The target was a bacterial rhodanese-related sulfurtransferase: MYLLAMVMKQITVDIFEWLQNWYKKQCDGDWEHLYGIKIENIDNPGWSVSVDLIDTALTNRAFEKIQYDHGDDNWLICQVKDNKFEGAGDSDKLVEILSMFKQWVDNS

The starting binder was a 116-residue nanobody (VHH): EVQLVESGGGLVQPGRSLTLSCAASGFSLSYRPVGWYRQAPGKQRELVAAISSKETHYADSVKGRFTISRDNAKNSIYLQMNSLRPEDTALYYCAALQFYTDSAYWGQGTQVTVSS

Computed backbone of the complex, before any changes:
């Protein structure tokens, strides 16, 4: 277990620090005035995450849609649509959604 | 219910091949670091192979003989084991990293026995 964590996760990175740094990299004097990241709750209950991808290195990058529903306490959807990364899930899924985004970004 | 299920183990002669499979349910393996561990009697569990979105890793004892792969459409990973040796005898476990903890999801294991 420990070696998988060491080899694969590039040292335990705080997902919010990673997201903050990714956002900073998109800021070029123009992008940040038009686009951004939204994280909000939905009434299911759960989480919704939207990341604008237009004019980023992720524009036109393929994302394999992830979707499953195993009841109100275990569901997730992550997809790229209309130049946005969109994730939604139950109340336990925020870090999962953000981690899927990070892994996709790092996978290219 | 979150679950990893290994299959494909068995008894084989030295020099033969086996393919192990691991299927996930209740969560997605897509974009997730995953790996194979093994544990022989009286020994510590050791990482055999791992795959992330970018790269693979192999234990020195299996390099050139074992290949890890992922099929996201089937929500599964595989371990192709060639040129098997008696020292490869072990219980083989599939593991998938949990993103928001330092832990992993684990399967029950599948036994591989290499002997004449």
């Amino acid at each position: 277990m420990y070696l998988l964590a060491m080899v694969m996760k590039q040292i335990t990175v705080d997902i919010f620090e990673w997201l903050q740094n990714w956002y900073k990299k998109q800021c070029d004097g123009d992008w940040e005035h038009l686009y951004g990241i939204k994280i909000e709750n939905i009434d299911n209950p759960g989480w919704s995450v939207s990341v604008d991808l237009i004019d980023t290195a992720l524009t036109n990058r393929a994302f394999e849609k992830i979707q499953y529903d195993h009841g109100d306490d275990n569901w997730l959807i992550c997809q790229v649509k209309d130049n946005k990364f969109e994730g939604a899930g139950d109340s336990d899924k925020l870090v999962e959604i953000l981690s899927m985004f990070k892994q996709w970004v790092d996978n290219s | 219910e979150v679950q990893l299920v290994e299959s494909g183990g068995g008894l084989v002669q030295p020099g033969r091949s086996l393919t192990l499979s691991c299927a996930a349910s209740g969560f997605s393996l897509s974009y997730r670091p995953v790996g194979w561990y093994r544990q022989a009697p009286g020994k510590q569990r050791e990482l055999v192979a791992a795959i992330s979105s970018k790269e693979t890793h192999y234990a020195d004892s299996v390099k050139g003989r074992f290949t890890i792969s992922r099929d996201n459409a089937k929500n599964s990973i595989y371990l192709q084991m060639n040129s098997l040796r008696p020292e490869d005898t072990a219980l083989y476990y599939c593991a998938a990293l949990q993103f928001y903890t330092d832990s992993a999801y684990w399967g029950q294991g599948t036994q591989v026995t290499v002997s004449s």

Residues were numbered sequentially along each chain, not by an antibody scheme. The site spanned the target's N-terminal region, a loop and strands from F63 to N74, and a helical stretch beginning around V95. In the binder's CDR1, Y31 lay against target F63, I66 and W104, and R32 formed a salt bridge with target E96. CDR2 reached target V7, M8 and N107, CDR3 covered the V95 helix, and framework residues met the target's N-terminus and E64.

Nothing was measured in a lab: all structures and outcomes were computed predictions. Each mutant was made from the running best and compared with it.

S52D+S53R, in CDR2, ranked worse than the start. D52 kept the serine's contact with target M8 and added a hydrogen bond to target Q10. Where S53 had rested on target N107, R53 also made a salt bridge with target D106 and a hydrogen bond to Q103, but came close to the positive target K102. That repulsion, or an acid beside a methionine, may have outweighed the new bonds.

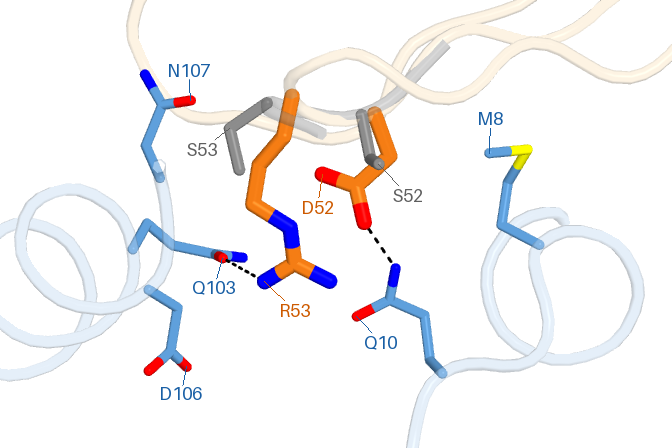
S52D+S53R near target M8, Q10, Q103, D106 and N107, with old side chains in gray, new ones in orange and target residues in blue. Throughout, dashed lines are the polar contacts of just the one model drawn; only those that persist from model to model count as bonds in the text.

S52W+L97R ranked far lower. S52 had lain on target M8, while L97 in CDR3 had grazed target M1, L4 and A5. The mutant could not be placed reliably, so its contacts were unknown. A bulky ring or a charge might have fitted poorly against this largely nonpolar surface.

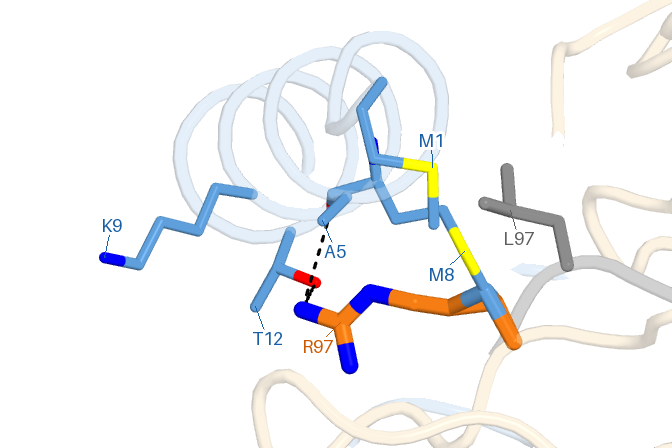
L97R beside target M1, A5, M8, K9 and T12.

F99V, in CDR3, was predicted to bind far worse. The phenylalanine had spread across target E96, S99, M100 and Q103, and with valine no trustworthy complex emerged. A short, branched side chain probably could not span those helical turns as the ring had.

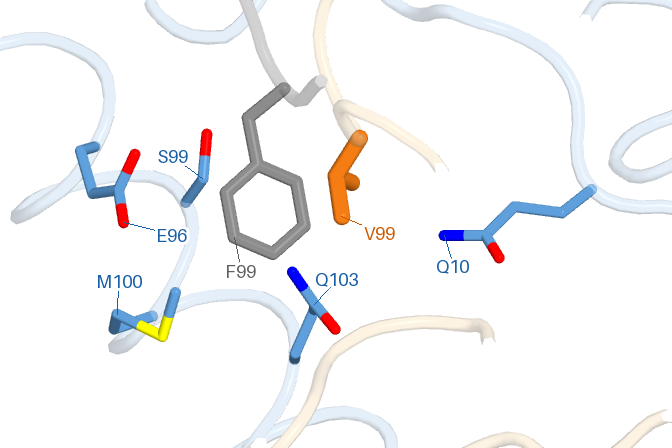
F99V with target E96, S99, M100 and Q103.

G26Q+S52V ranked better and became the running best. In CDR1, Q26 kept the glycine's backbone hydrogen bond to target N74 and added contact with target H70. V52 left target M8 and only brushed V7 and I11. The binder also shifted, separating its L47, S53 and A104 from target L3, N107 and M1, respectively. The gain could have come from reaching H70, from a nonpolar valine near the N-terminal helix, or from both.

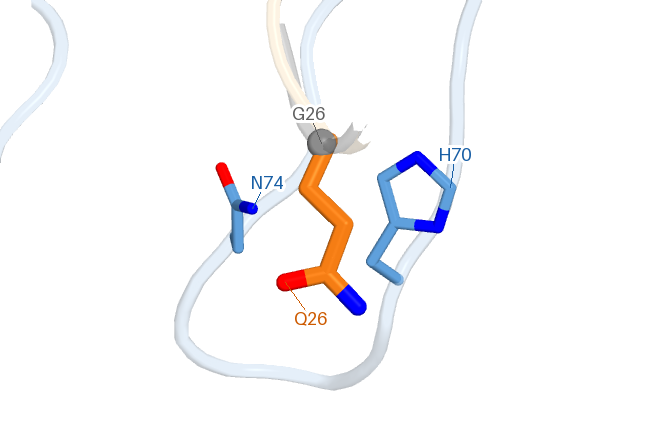
G26Q next to target H70 and N74.

S28L, in CDR1, was expected to hurt badly. The serine had sat just within reach of target I66, Y68 and M100, and the leucine mutant had no dependable placement. Although those neighbors were hydrophobic, the loop may have needed a small or polar residue here.

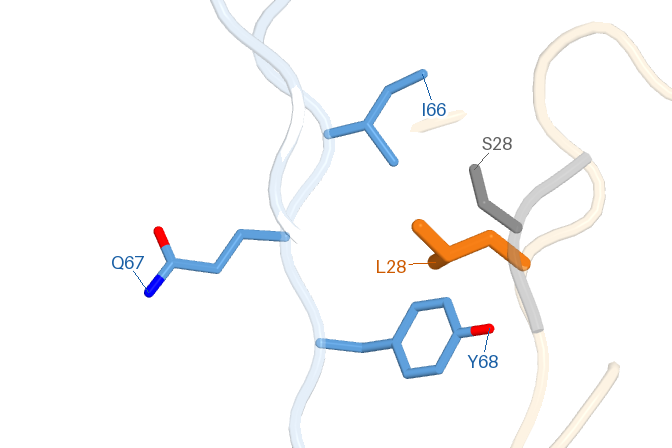
S28L alongside target I66, Q67 and Y68.

D102N, in CDR3, ranked higher and was carried forward. The aspartate had made only glancing contact with target A5 and T12, whereas the asparagine settled against T12. Target Q103 also gained a hydrogen bond from the backbone of binder Y31 and a contact with binder P33. Since the two side chains are similar in size, removing the charge plausibly made a close approach less costly.

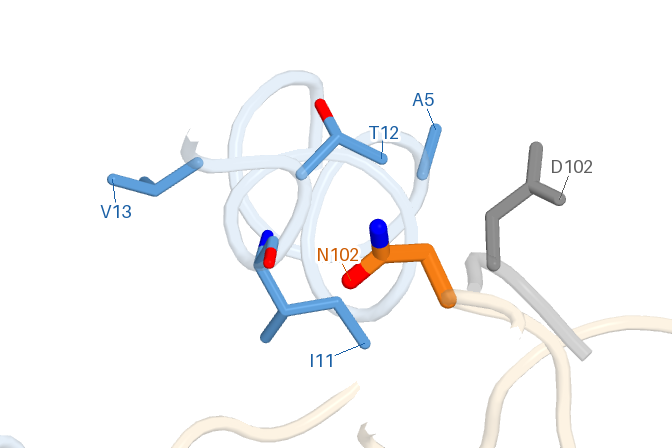
D102N among target A5, I11, T12 and V13.

With F27L+R32F, both in CDR1, the design ranked far worse. F27 had scarcely met target Y68, while R32 had paired with target E96. No reliable arrangement was found for the mutant. Phenylalanine cannot form that salt bridge, which was a likely cost, although replacing F27 might also have disturbed the loop.

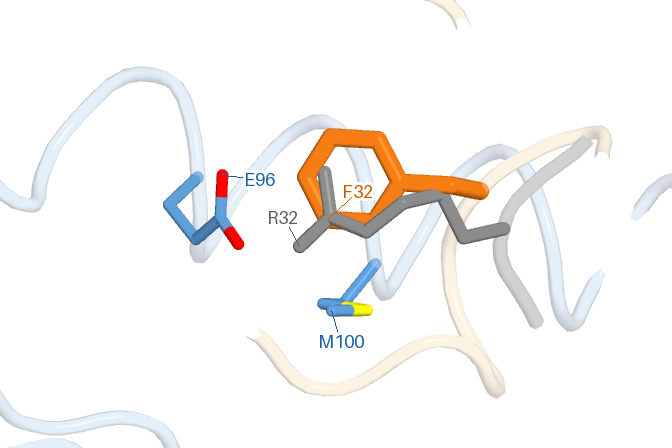
R32F laid onto the earlier design's pose, with target E96 and M100.

L97S was predicted to bind much worse. In the running best, this CDR3 leucine lay against target M8 and I11, but serine hardly reached M8. The backbone hydrogen bond from binder Y31 to target Q103 was also lost. The result suggested that this face of the N-terminal helix needed a hydrophobic partner of some size.

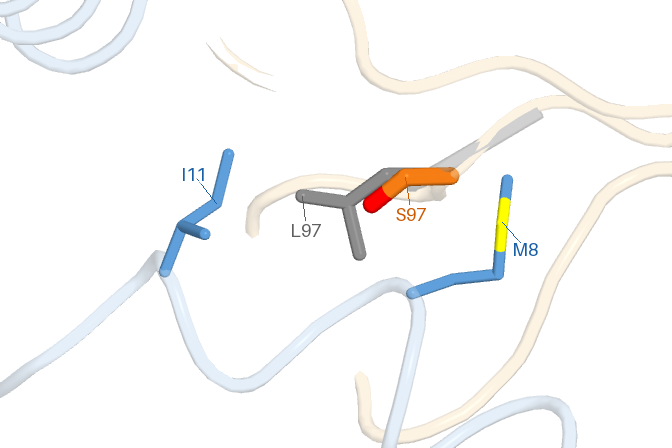
L97S facing target M8 and I11.

S28Y ranked far below the running best. In place of the serine's faint contacts, tyrosine pressed against target I66 and Y68 and hydrogen-bonded to the Q67 backbone. Binder Q26 gained a hydrogen bond to target N74 and binder L97 reached target T12, while binder Y31 lost its bond to target Q103. These mostly added contacts did not explain so large a drop.

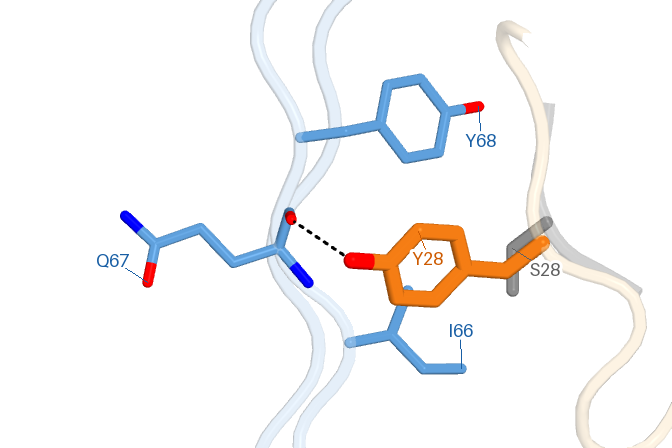
S28Y shown with target I66, Q67 and Y68.

S28F+Y58L also ranked far worse. Phenylalanine rested on target I66 and Y68, which serine had only skimmed. Again binder Q26 gained a bond to target N74 and binder Y31 lost its bond to target Q103. Position 58 in CDR2 had no consistent target contact before or after. The resemblance to S28Y pointed toward the ring at 28, though an indirect effect of Y58L remained possible.

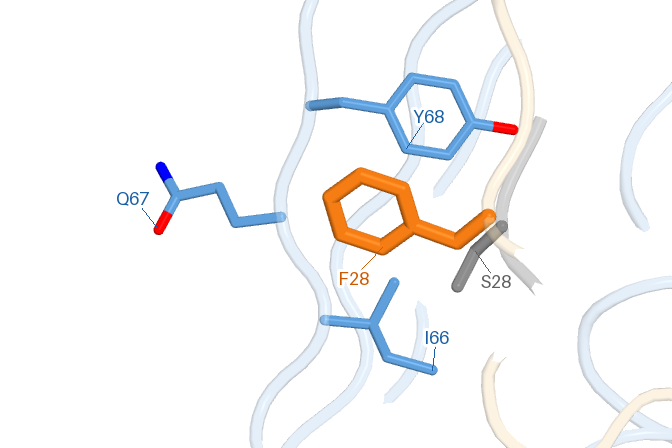
S28F beside target I66, Q67 and Y68.

Y31K+R32L, in CDR1, was expected to hurt severely. Y31 had contacted target F63, I66 and W104 and formed hydrogen bonds with the target's E64 backbone and Q103, while R32 had supplied the salt bridge to target E96. The mutant gave no credible complex. Losing the aromatic packing and the charge pair together probably removed a major anchor, but their shares could not be separated.

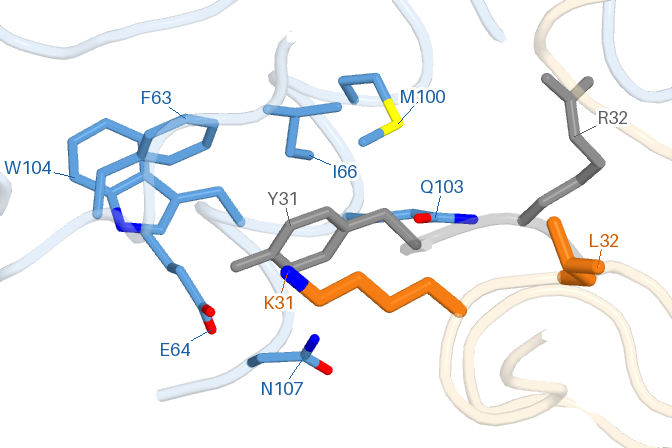
Y31K+R32L with target F63, E64, I66, Q103 and W104.

F27M+S28M ranked much lower. F27's slight contact with target Y68 gave way to a hydrogen bond between the backbones of M27 and target Q67, and M28 leaned on Y68 more closely than serine had. The binder moved, and its Q26 lost the backbone bond to target N74. The new CDR1 contacts may have come at the price of a poorer overall fit.

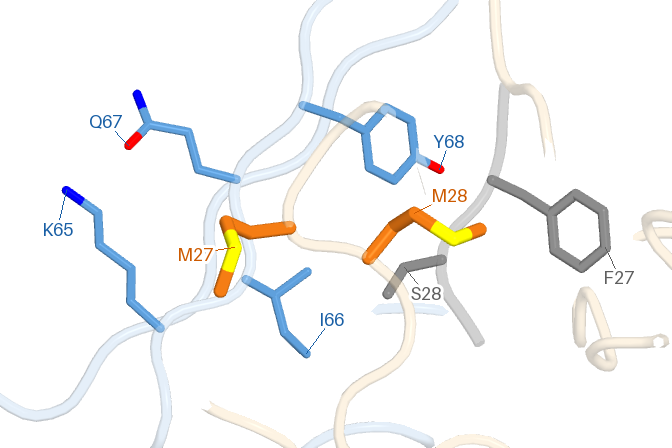
F27M+S28M near target K65, I66, Q67 and Y68.

S28I+F99L was predicted to bind far worse. It replaced both the small CDR1 serine near target I66 and Y68 and the CDR3 ring on the target helix around M100, and the resulting placement was too uncertain to read. Other substitutions at each position had ranked far lower on their own, so either could have been responsible.

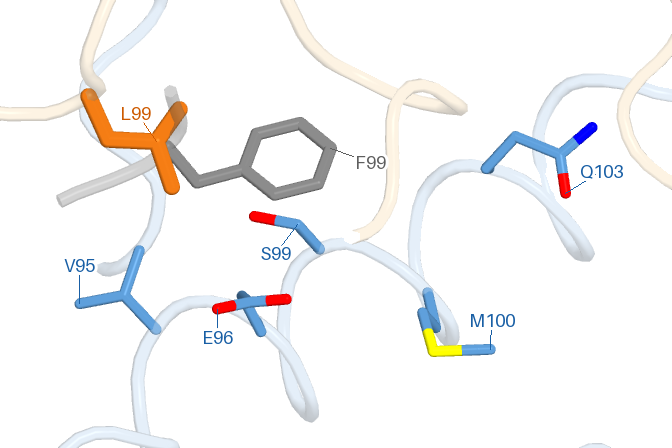
F99L alongside target V95, E96, S99, M100 and Q103.

S53N, in CDR2, left the ranking about unchanged and was not kept. The serine had lightly touched target Q103, D106 and N107. Asparagine hydrogen-bonded to Q103 and lay against N107, while binder P33 lost its contact with Q103. These changes may have roughly cancelled.

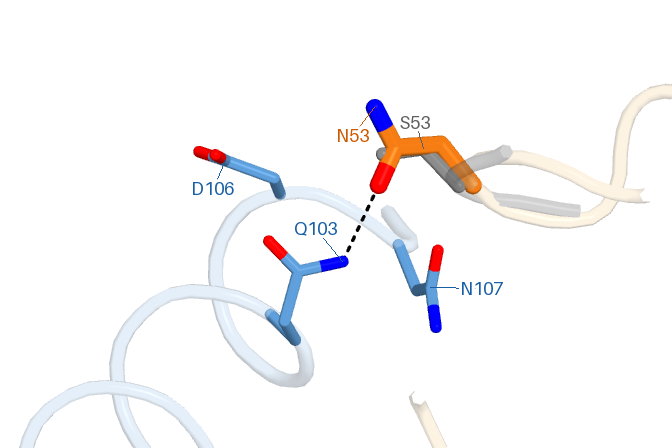
S53N next to target Q103, D106 and N107.

F99T ranked far worse. As with valine, the ring that had covered target E96, S99, M100 and Q103 was gone, and no convincing complex was predicted. A similar outcome for polar and nonpolar replacements suggested that the broad aromatic surface was what mattered at this CDR3 position.

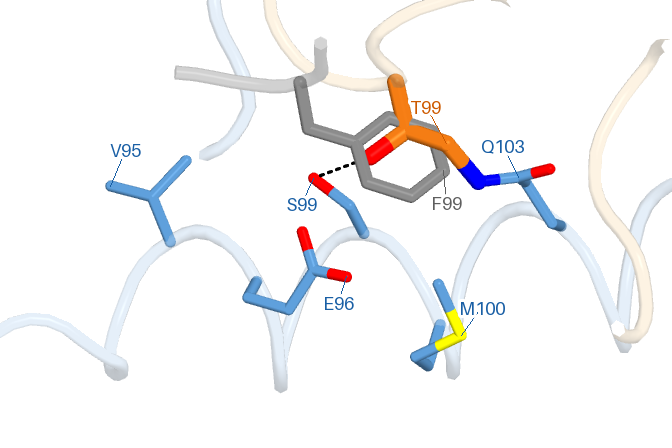
F99T with target V95, E96, S99, M100 and Q103.

S28M+A59V was expected to hurt. Methionine turned the serine's marginal contacts with target I66 and Y68 into closer packing, while position 59 in CDR2 made no lasting target contact as either residue. The drop was smaller than for the other position 28 mutants, perhaps because a flexible chain was easier to accommodate, although the effect of A59V was not isolated.

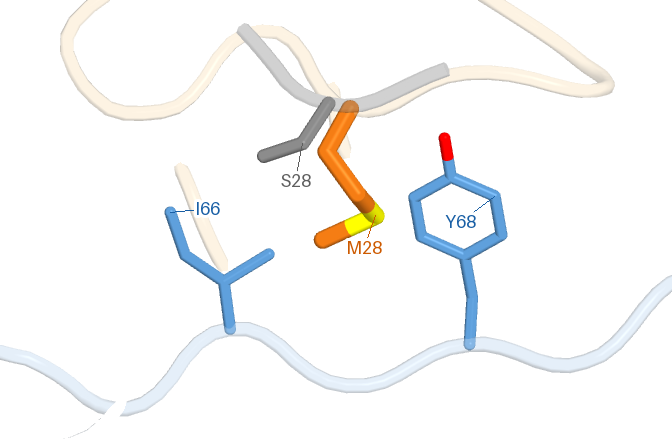
S28M beside target I66 and Y68.

S30V+K54G ranked higher and became the running best. In CDR1, S30 had contacted target I66, and valine reached both I66 and E64. In CDR2, glycine kept the backbone hydrogen bond to target N107 but gave up the lysine's packing and other hydrogen bond there. Binder Y31 traded target I66 for E64 and N107, and binder S53 settled against target D106. Added nonpolar surface at 30 or a more flexible backbone at 54 could have helped, but neither was tested alone.

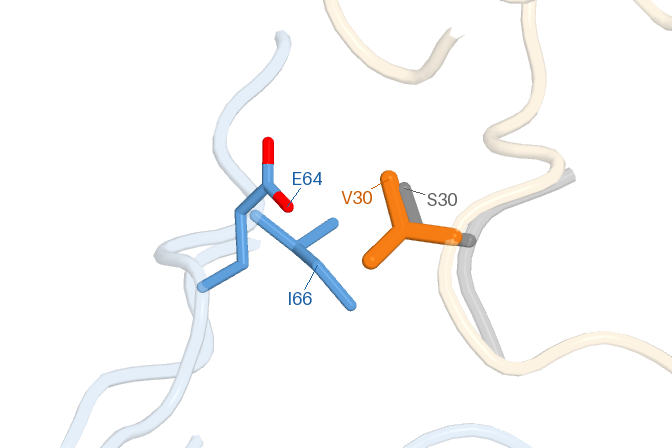
S30V with target E64 and I66.

The best design overall carried G26Q+S30V+S52V+K54G+D102N, ranked far better than the start and had a confidently predicted interface. Its sequence was: EVQLVESGGGLVQPGRSLTLSCAASQFSLVYRPVGWYRQAPGKQRELVAAIVSGETHYADSVKGRFTISRDNAKNSIYLQMNSLRPEDTALYYCAALQFYTNSAYWGQGTQVTVSS

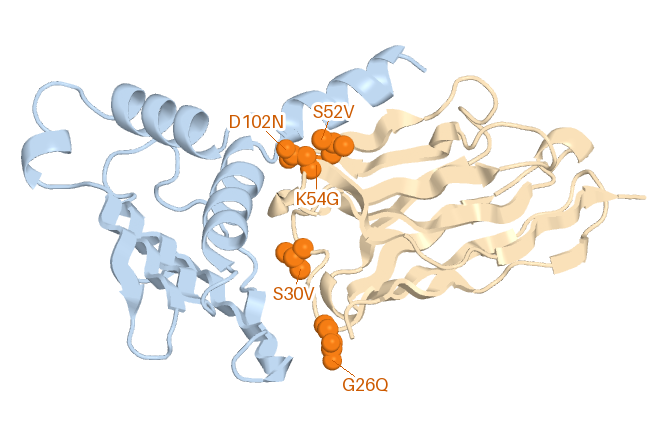
The whole final complex, with the target in pale blue, the binder in pale orange and side chains that differ from the start as orange spheres.

Against this target, the predictions favored a binder with an aromatic F99 across the target helix from E96 to Q103, a hydrophobic L97 near target I11, and a neutral N102 rather than an acid beside target T12. Single substitutions supported each of these. They also favored keeping an aromatic Y31 against target F63 and W104 and a positive R32 opposite target E96, though that evidence came from double mutants. Q26 by target H70 with a nonpolar V52 by target V7 was favored as a pair, as was V30 by target I66 with G54 by target N107.

The predictions argued against shrinking binder F99 or L97, and against replacing the small S28 with a large hydrophobic or aromatic residue, even when it added contacts. With less certainty, because the substitutions came in pairs, they also disfavored replacing binder F27, putting tryptophan at 52, or introducing charge at 52, 53 or 97.